Scientist: What surface does this minibinder cover on its target, a CBS domain protein from Gammaproteobacteria?

The target sequence is MLHDIRVDHYMAKQPVVLTPDMSIDAAIKTLLQHRISGAPVVHDGLLVGIFSEADCLSDMLQSGYYEMSSGLVRDVMSAGADTIHPSQSILDAAELFKQRGRRRLPVVDDLGVVVGQISRRDVLRALDDLAHKTSPKQNSPATH

The starting binder, 73 residues long, is PSYYYDPSEEELDILIDFLKDFLRDLENGNYEDLDDEDEDDEDDEEEKEKLKIKIAKILKKIISFLIQLRAAL

The predicted pose of the binder on its target:
């Protein structure tokens, strides 16, 4: 029942999110505080982009920008986000992580609302839970 | 053995590759995956190392389990 293990059972329901009107400086501080390299950008609950340190670092190295607080997240964020639906399986998540090289995925429903975030650790936890369920540990009763 | 929900050979390969990639990134010093639980600002290099070792141990255990399951096909 690998296909029955749902993303919404393992996802983080309070993901770190940014807003498009945040300054780039505030967004970078948020990423650093949470020790993540990027986060979804959300407006009125809806996913509108992805912001990452790479988006800022490239610009800072090119321009030597001192006026960080004058830029906004929406000016540098990426519009195309890889996402996953809360009803998809942890196998679907693993496949996306492998195919896209992502470390975290926003969980987005049919309305475009960000309802959570799933990480590679969340998938690992699901697989570890499954392994314990199928393990002969503690001498679970054999099948008949 | 009786019935199982058996992942296919392809599904097992996807999971094994996913876990190996995760382990590789973790061992290469990518700590982003470590920060999903406690956001204390007094991060201690020793505490991160302990967590890395714990997660790597779980990864290796699950990889081994899945390889054995695949070999039984």
């Amino acid at each position: 029942m690998l296909h029955d293990i749902r993303v919404d059972h393992y996802m983080a329901k309070q993901p770190v999110v940014l807003t498009p009107d945040m300054s780039i400086d505030a967004a970078i501080k948020t990423l650093l505080q949470h020790r993540i390299s990027g986060a979804p950008v959300v407006h009125d609950g809806l996913l509108v982009g992805i912001f990452s340190e790479a988006d800022c670092l490239s610009d800072m190295l090119q321009s030597g920008y001192y006026e960080m607080s004058s830029g906004l997240v929406r000016d540098v964020m990426s519009a195309g986000a890889d996402t996953i639906h809360p009803s998809q399986s942890i196998l679907d998540a693993a496949e996306l992580f492998k195919q896209r090289g992502r470390r975290r995925l926003p969980v987005v429903d049919d309305l475009g609302v960000v309802v959570g975030q799933i990480s590679r650790r969340d998938v690992l936890r699901a697989l570890d839970d499954l392994a314990h369920k199928t393990s002969p540990k503690q001498n679970s009763p054999a099948t008949h | 053995p009786s019935y199982y929900y058996d992942p296919s050979e392809e599904e097992l390969d996807i999971l094994i590759d996913f876990l190996k990639d995760f382990l590789r990134d973790l061992e290469n010093g990518n700590y982003e995956d470590l920060d999903d639980e406690d956001e204390d600002d007094e991060d201690d290099e020793e505490e991160k190392e302990k967590l890395k070792i714990k997660i790597a141990k779980i990864l290796k255990k699950i990889i081994s389990f899945l390889i054995q399951l695949r070999a039984a096909l």

Colleague: It covers a largely helical face, where target residues L2, L91, A94, F97, V123, L124 and L127 form a hydrophobic patch bordered by the basic K98, R103, R104, R120 and R121. The binder lays two helices across the patch, and the acidic loop between them meets the arginines. All structures and binding outcomes here are computed, not measured.

Scientist: Taking that binder as the working design, what does the replacement K54R do?

Colleague: Predicted binding stays about the same. Neither lysine nor arginine at this position in the second helix makes a lasting contact with the target, so the working design keeps K54.

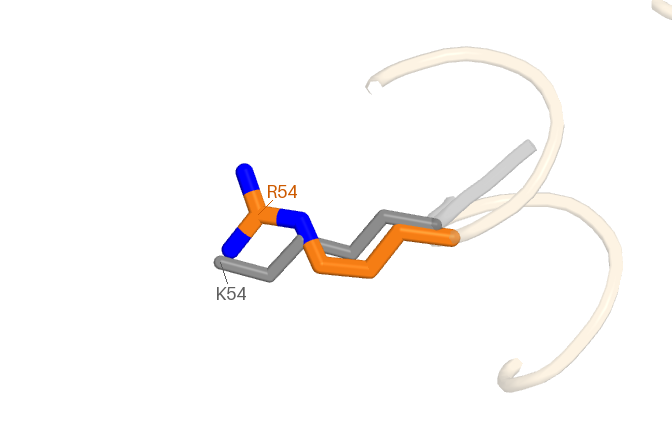
Binder replacement K54R, with the old side chain gray and the new one orange; target residues, blue in close-ups, are too distant to appear here. Here and below, any dashes link polar atoms that lie close in one sampled model; the discussion ignores those that don't recur across predictions.

Scientist: What about P7L, in the loop before the first helix?

Colleague: This variant is a better predicted binder and becomes the working design. Leucine rests against target L2, as proline did. Nearby, binder Y4 gains contacts with target L2 and L127, including a hydrogen bond to the L127 backbone, although other contacts go, among them the salt bridge from binder K61 to target D128. Removing proline's backbone constraint may let the loop settle better on the hydrophobic patch.

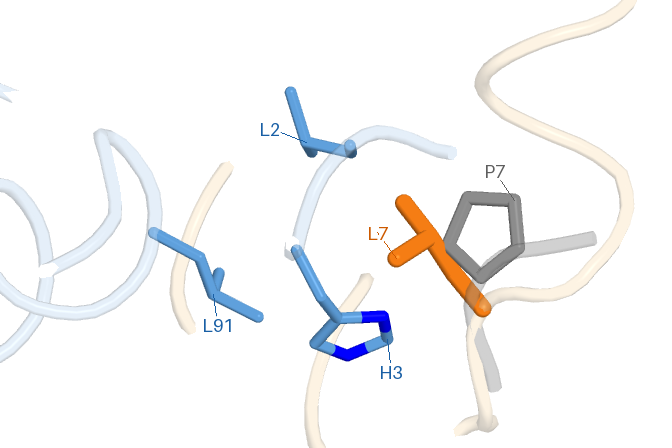
Binder replacement P7L beside target L2, H3 and L91.

Scientist: How do D6Y, F18Y and I58T fare together?

Colleague: They are predicted to weaken binding and are dropped. Binder position 6 still touches target M1, and position 58 still meets target L124 and D128. In the first helix, Y18 keeps phenylalanine's partners, adds target L127, and hydrogen-bonds to the backbone of target R120 and L124. Burying hydroxyl groups at 18 and 58 may cost more than those bonds return, but no replacement is tested alone.

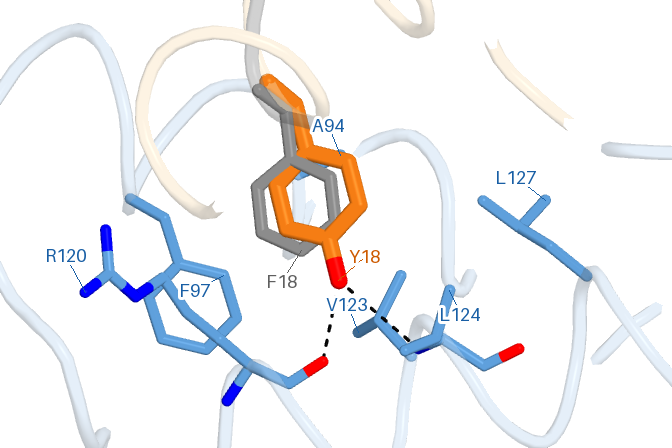
Binder replacement F18Y among target A94, F97, R120, V123, L124 and L127.

Scientist: And D17N, F18D and F22Y, all in the first helix?

Colleague: That variant is expected to be a much weaker binder, so the working design stands. Binder D18 forms a salt bridge with target R120 but gives up the ring's contacts with target A94, F97 and V123. Binder N17 only grazes target K98, while Y22 keeps the partners of F22. Putting a charge in place of hydrophobic packing at 18 is a plausible cause, though the other replacements may contribute.

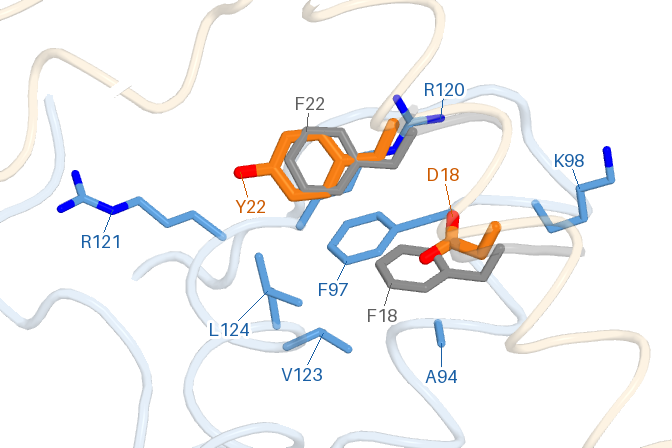
Binder replacements F18D and F22Y with target residues including A94, F97, R120, V123 and L124.

Scientist: What happens with P1S, F18M and I55V?

Colleague: The combination is predicted to strengthen binding, and all three join P7L in the working design. Binder M18 holds target A94, R120 and V123 but loses F97. Binder S1 lets go of target A131, and V55 only brushes target R121, where isoleucine packed. Elsewhere, binder E32 and K61 gain salt bridges to target R103 and D128, respectively, and binder I62 reaches target L124. Flexible methionine might let the helices seat better, but the credit belongs to the group.

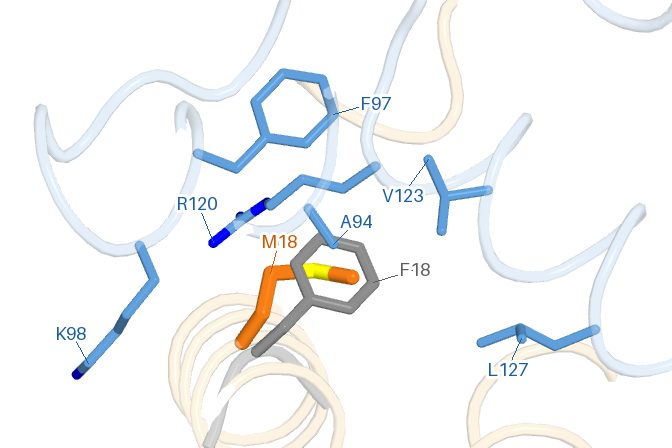
Binder replacement F18M among target A94, F97, K98, R120, V123 and L127.

Scientist: What does L51K do in the second helix?

Colleague: By the model, the variant is about as likely to bind. Leucine lies against target R121, whereas lysine finds no steady partner, which suggests that this contact contributes little. The binder keeps L51.

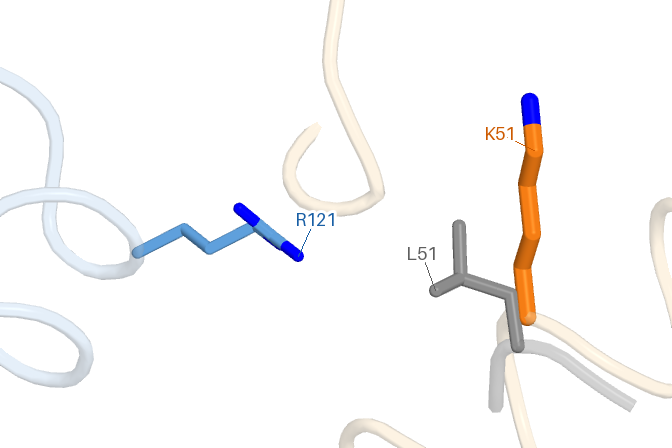
Binder replacement L51K near target R121.

Scientist: How about Y4Q, L19A and D35E?

Colleague: Together they make a poorer predicted binder and are set aside. Binder Y4 lay against target L2, L127, L130 and A131, but glutamine merely skims target M1 and Q138, and neighboring binder Y3 loses its backbone hydrogen bond to target L2. Alanine at 19 no longer reaches target L127, while binder E35 gains contact with target R35. The loss of hydrophobic cover around target L127 may explain the result, though the shares cannot be separated.

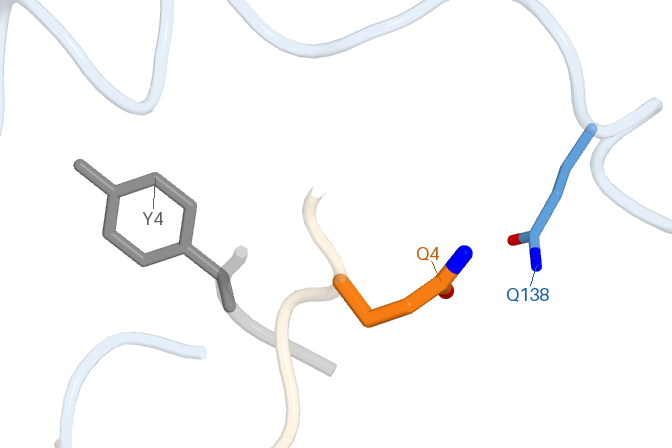
Binder replacement Y4Q near target Q138, with the old binder laid onto the new pose.

Scientist: What comes of reversing a charge in the first helix with R24E?

Colleague: Expected binding hardly moves, and the binder retains R24. Neither side chain steadily engages the target, so the added negative charge is probably too far from the basic border to matter.

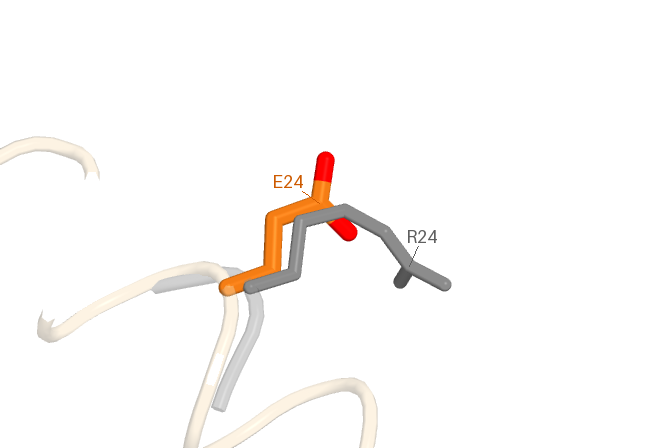
Binder replacement R24E, with no target residue close enough to draw.

Scientist: And D38G, in the loop between the helices?

Colleague: It is a comparable predicted binder. Aspartate has no lasting target contact here, and neither does glycine. Trading a charge for flexibility brings no evident benefit, so D38 stays.

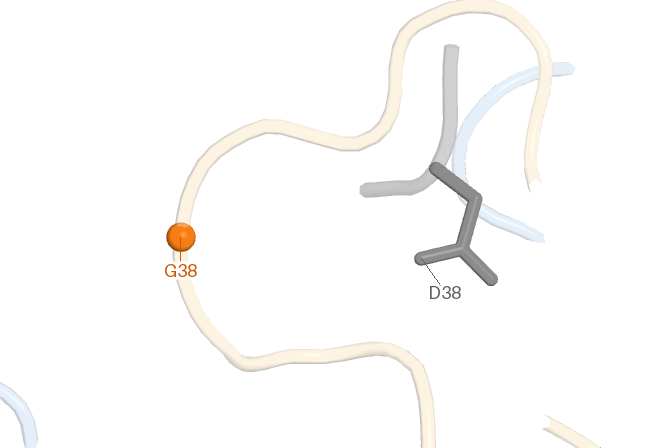
Binder replacement D38G, with the old binder laid onto the new pose.

Scientist: What do Y5Q, E32Q and D33W do as a set?

Colleague: They are predicted to weaken binding greatly and are not kept. Binder E32 made salt bridges with target R103 and R104 and hydrogen bonds with target S37; glutamine has only a glancing contact with target R35. At binder position 33, a salt bridge to target R120 gives way to packing against target E53, and binder Q5 loses target M1. Removing both acids may unfasten the loop from the arginines, but this variant cannot single out a cause.

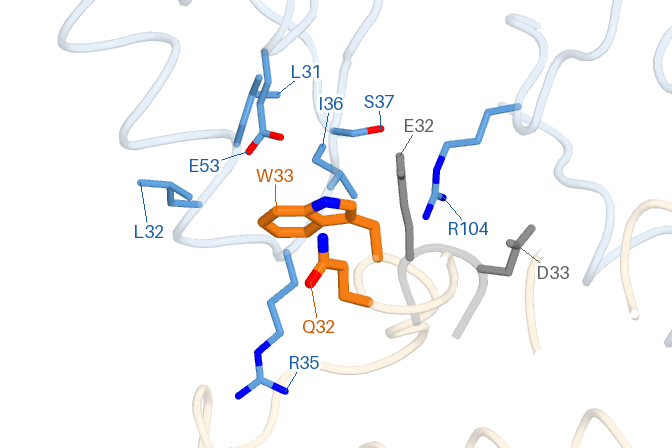
Binder replacements E32Q and D33W with target residues including R35, I36, S37, E53 and R104.

Scientist: What about M18W, E32V and I58L?

Colleague: By the model, this variant is far less likely to bind, and it is discarded. Binder W18 adds target F97 and K98 to methionine's contacts, and binder L58 keeps isoleucine's partners. Binder V32 touches only target I36, with none of glutamate's polar bonds, while binder Y3 loses its hold on target L2, I5 and L130. Extra bulk at 18 could shift the binder just as its loop loses anchoring, though these effects are entangled.

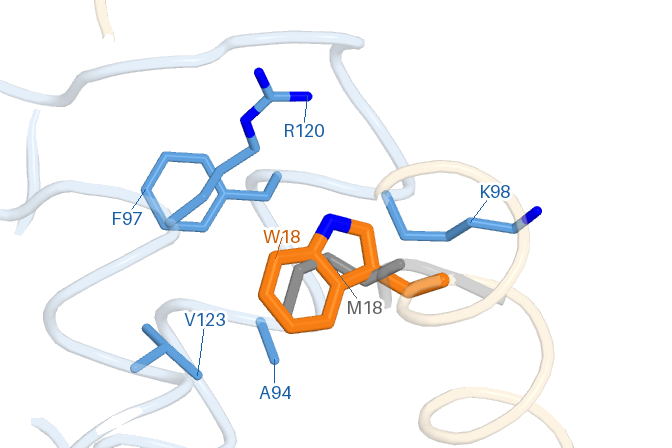
Binder replacement M18W among target A94, F97, K98, R120 and V123.

Scientist: How does F22V fare by itself?

Colleague: Predicted binding is essentially unchanged. Phenylalanine spans target R120, R121 and L124, while the smaller valine reaches only R120. Binder M18 picks up target F97, which may compensate. The ring appears dispensable, but with no gain the working design keeps F22.

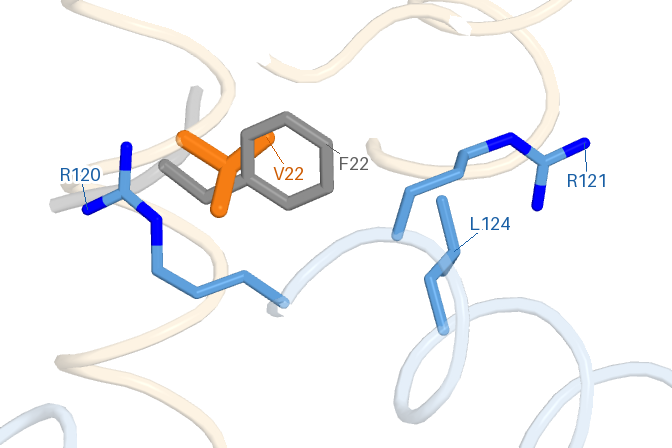
Binder replacement F22V beside target R120, R121 and L124.

Scientist: And E37L, in the acidic loop?

Colleague: The variant is expected to bind about as well and is not adopted. A faint contact with target H34 becomes a faint one with target R35, and binder L34 loses its backbone hydrogen bond to target R121. The working design does not seem to depend on this charge.

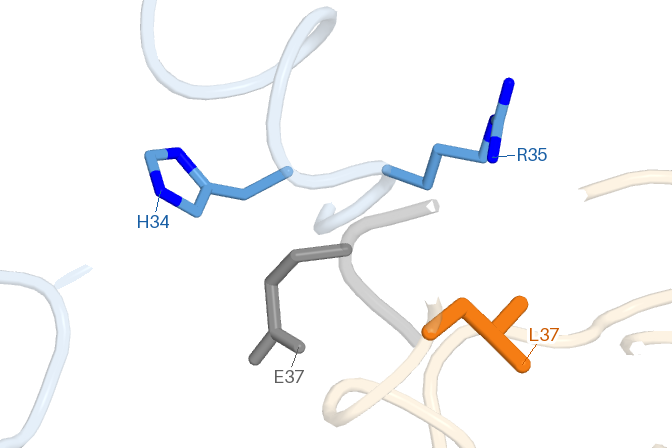
Binder replacement E37L near target H34 and R35.

Scientist: What does E32Y do alone?

Colleague: It leaves predicted binding about level, so the binder keeps E32. Tyrosine gives up glutamate's salt bridges and hydrogen bonds and instead leans on target S37 and R103. An aromatic ring against arginine may offset the loss. This also cautions against blaming the variants containing E32Q or E32V solely on the missing charge at 32.

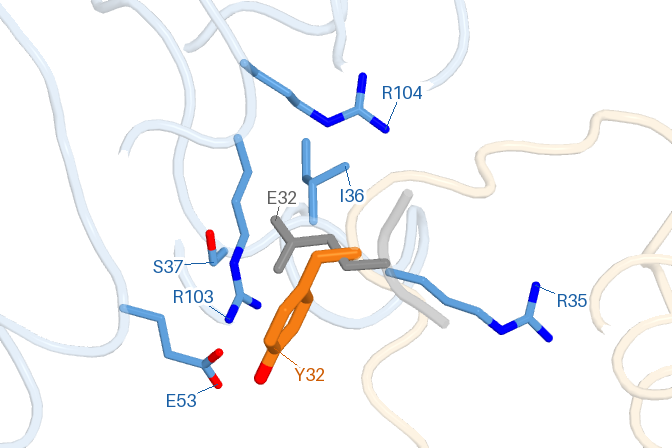
Binder replacement E32Y with target R35, I36, S37, E53, R103 and R104.

Scientist: How do S2L, F22W and K48Y turn out?

Colleague: They give a much poorer predicted binder and are left behind. Binder W22 meets the same target residues as phenylalanine, and leucine at binder position 2 has no steady partner. Binder Y48 rests on target R35, removing a close pairing of positive charges. Binder Y3, however, loses target L2, I5 and L130. That loss or tryptophan's bulk may matter, but the contacts do not clearly explain so large a drop.

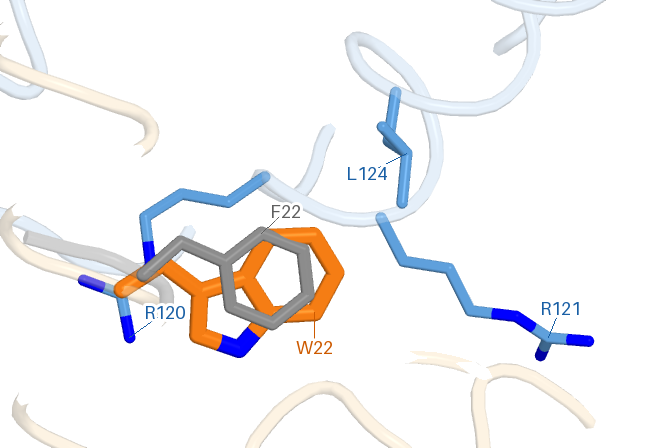
Binder replacement F22W beside target R120, R121 and L124.

Scientist: What about D35Y, between the helices?

Colleague: Modelled binding is much the same, and D35 remains. Aspartate lightly touches target H34, I36 and R104, whereas tyrosine settles against target R35. Binder D25 meanwhile loses its salt bridge to target R103, so gains and losses may cancel.

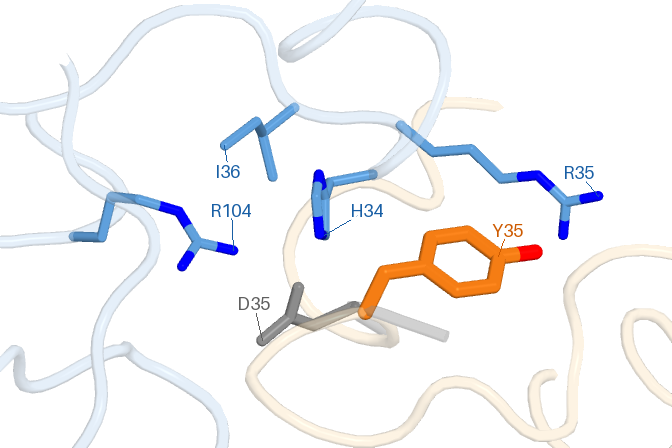
Binder replacement D35Y near target H34, R35, I36 and R104.

Scientist: And S2P, near the binder's N terminus?

Colleague: It is predicted neither to strengthen nor to weaken binding appreciably. Serine scarcely reaches target M1, and proline only brushes target M1 and K133, as suits a peripheral position. Serine stays.

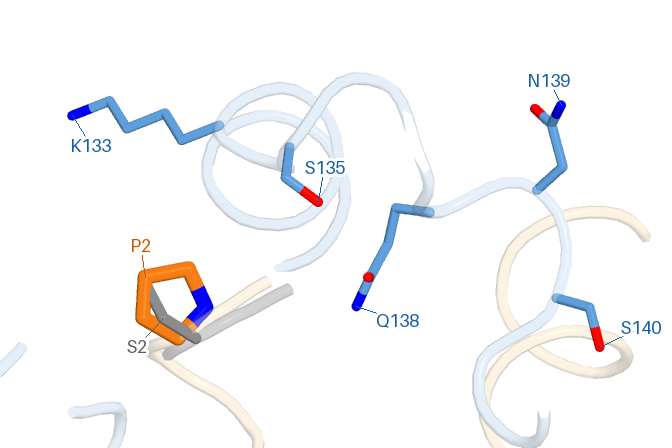
Binder replacement S2P with target K133, S135, Q138, N139 and S140.

Scientist: What does L59I do in the second helix?

Colleague: The variant is a similar predicted binder, so L59 is retained. Both side chains sit against target L124, which seems to accept either branching pattern in a hydrophobic residue of this size.

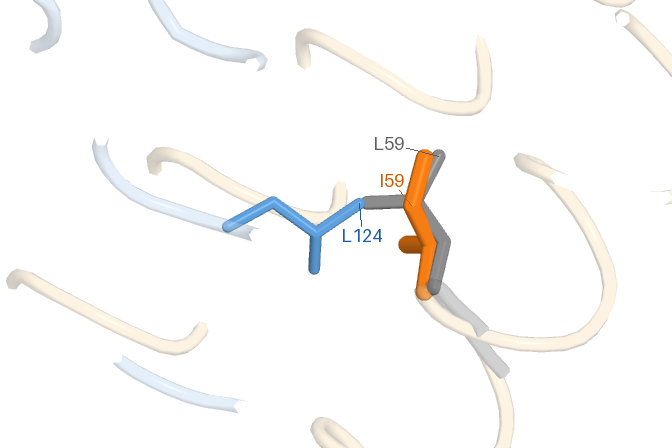
Binder replacement L59I beside target L124.

Scientist: Which design comes out best overall?

Colleague: The working design carrying P1S, P7L, F18M and I55V, which is expected to be a stronger binder than the start and has a confidently predicted interface.

Its sequence is SSYYYDLSEEELDILIDMLKDFLRDLENGNYEDLDDEDEDDEDDEEEKEKLKIKVAKILKKIISFLIQLRAAL

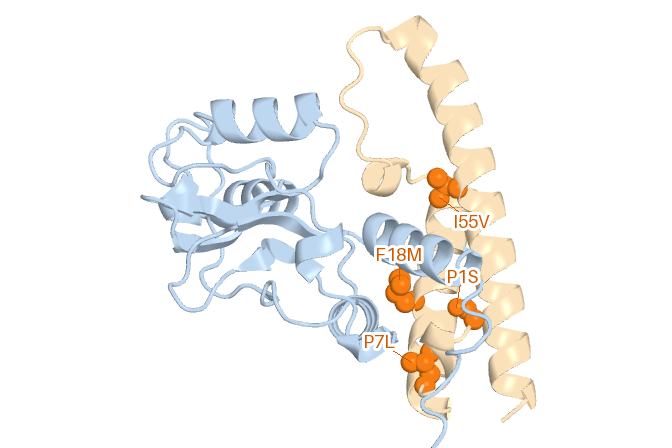
The whole final complex, with the target pale blue, the binder pale orange, and side chains that differ from the start as orange spheres.

Scientist: So what does this target want from a binder?

Colleague: The predictions favor hydrophobic cover over the central patch, supplied by binder L15, M18, L19, F22, I58, L59 and I62. Leucine at binder position 7, against target L2, is the only gain traced to a single replacement. Binder Y3 and Y4 extend the interface with aromatic packing and hydrogen bonds to the target backbone. Methionine or phenylalanine suits binder position 18, while 22 tolerates valine and 59 isoleucine.

Around the patch, the favored design sets binder acids D21, D25, E32 and D33 against target K98, R103, R104 and R120, although tyrosine also serves at 32. Single replacements at loosely engaged positions make little predicted difference.

The predictions argue against polar or very bulky residues at binder position 18, tyrosine or tryptophan at 22, trimming Y4 and L19, and removing the acids at 32 and 33 together. Each of those warnings comes from combined replacements, so it is firmer for the combination than for any one residue.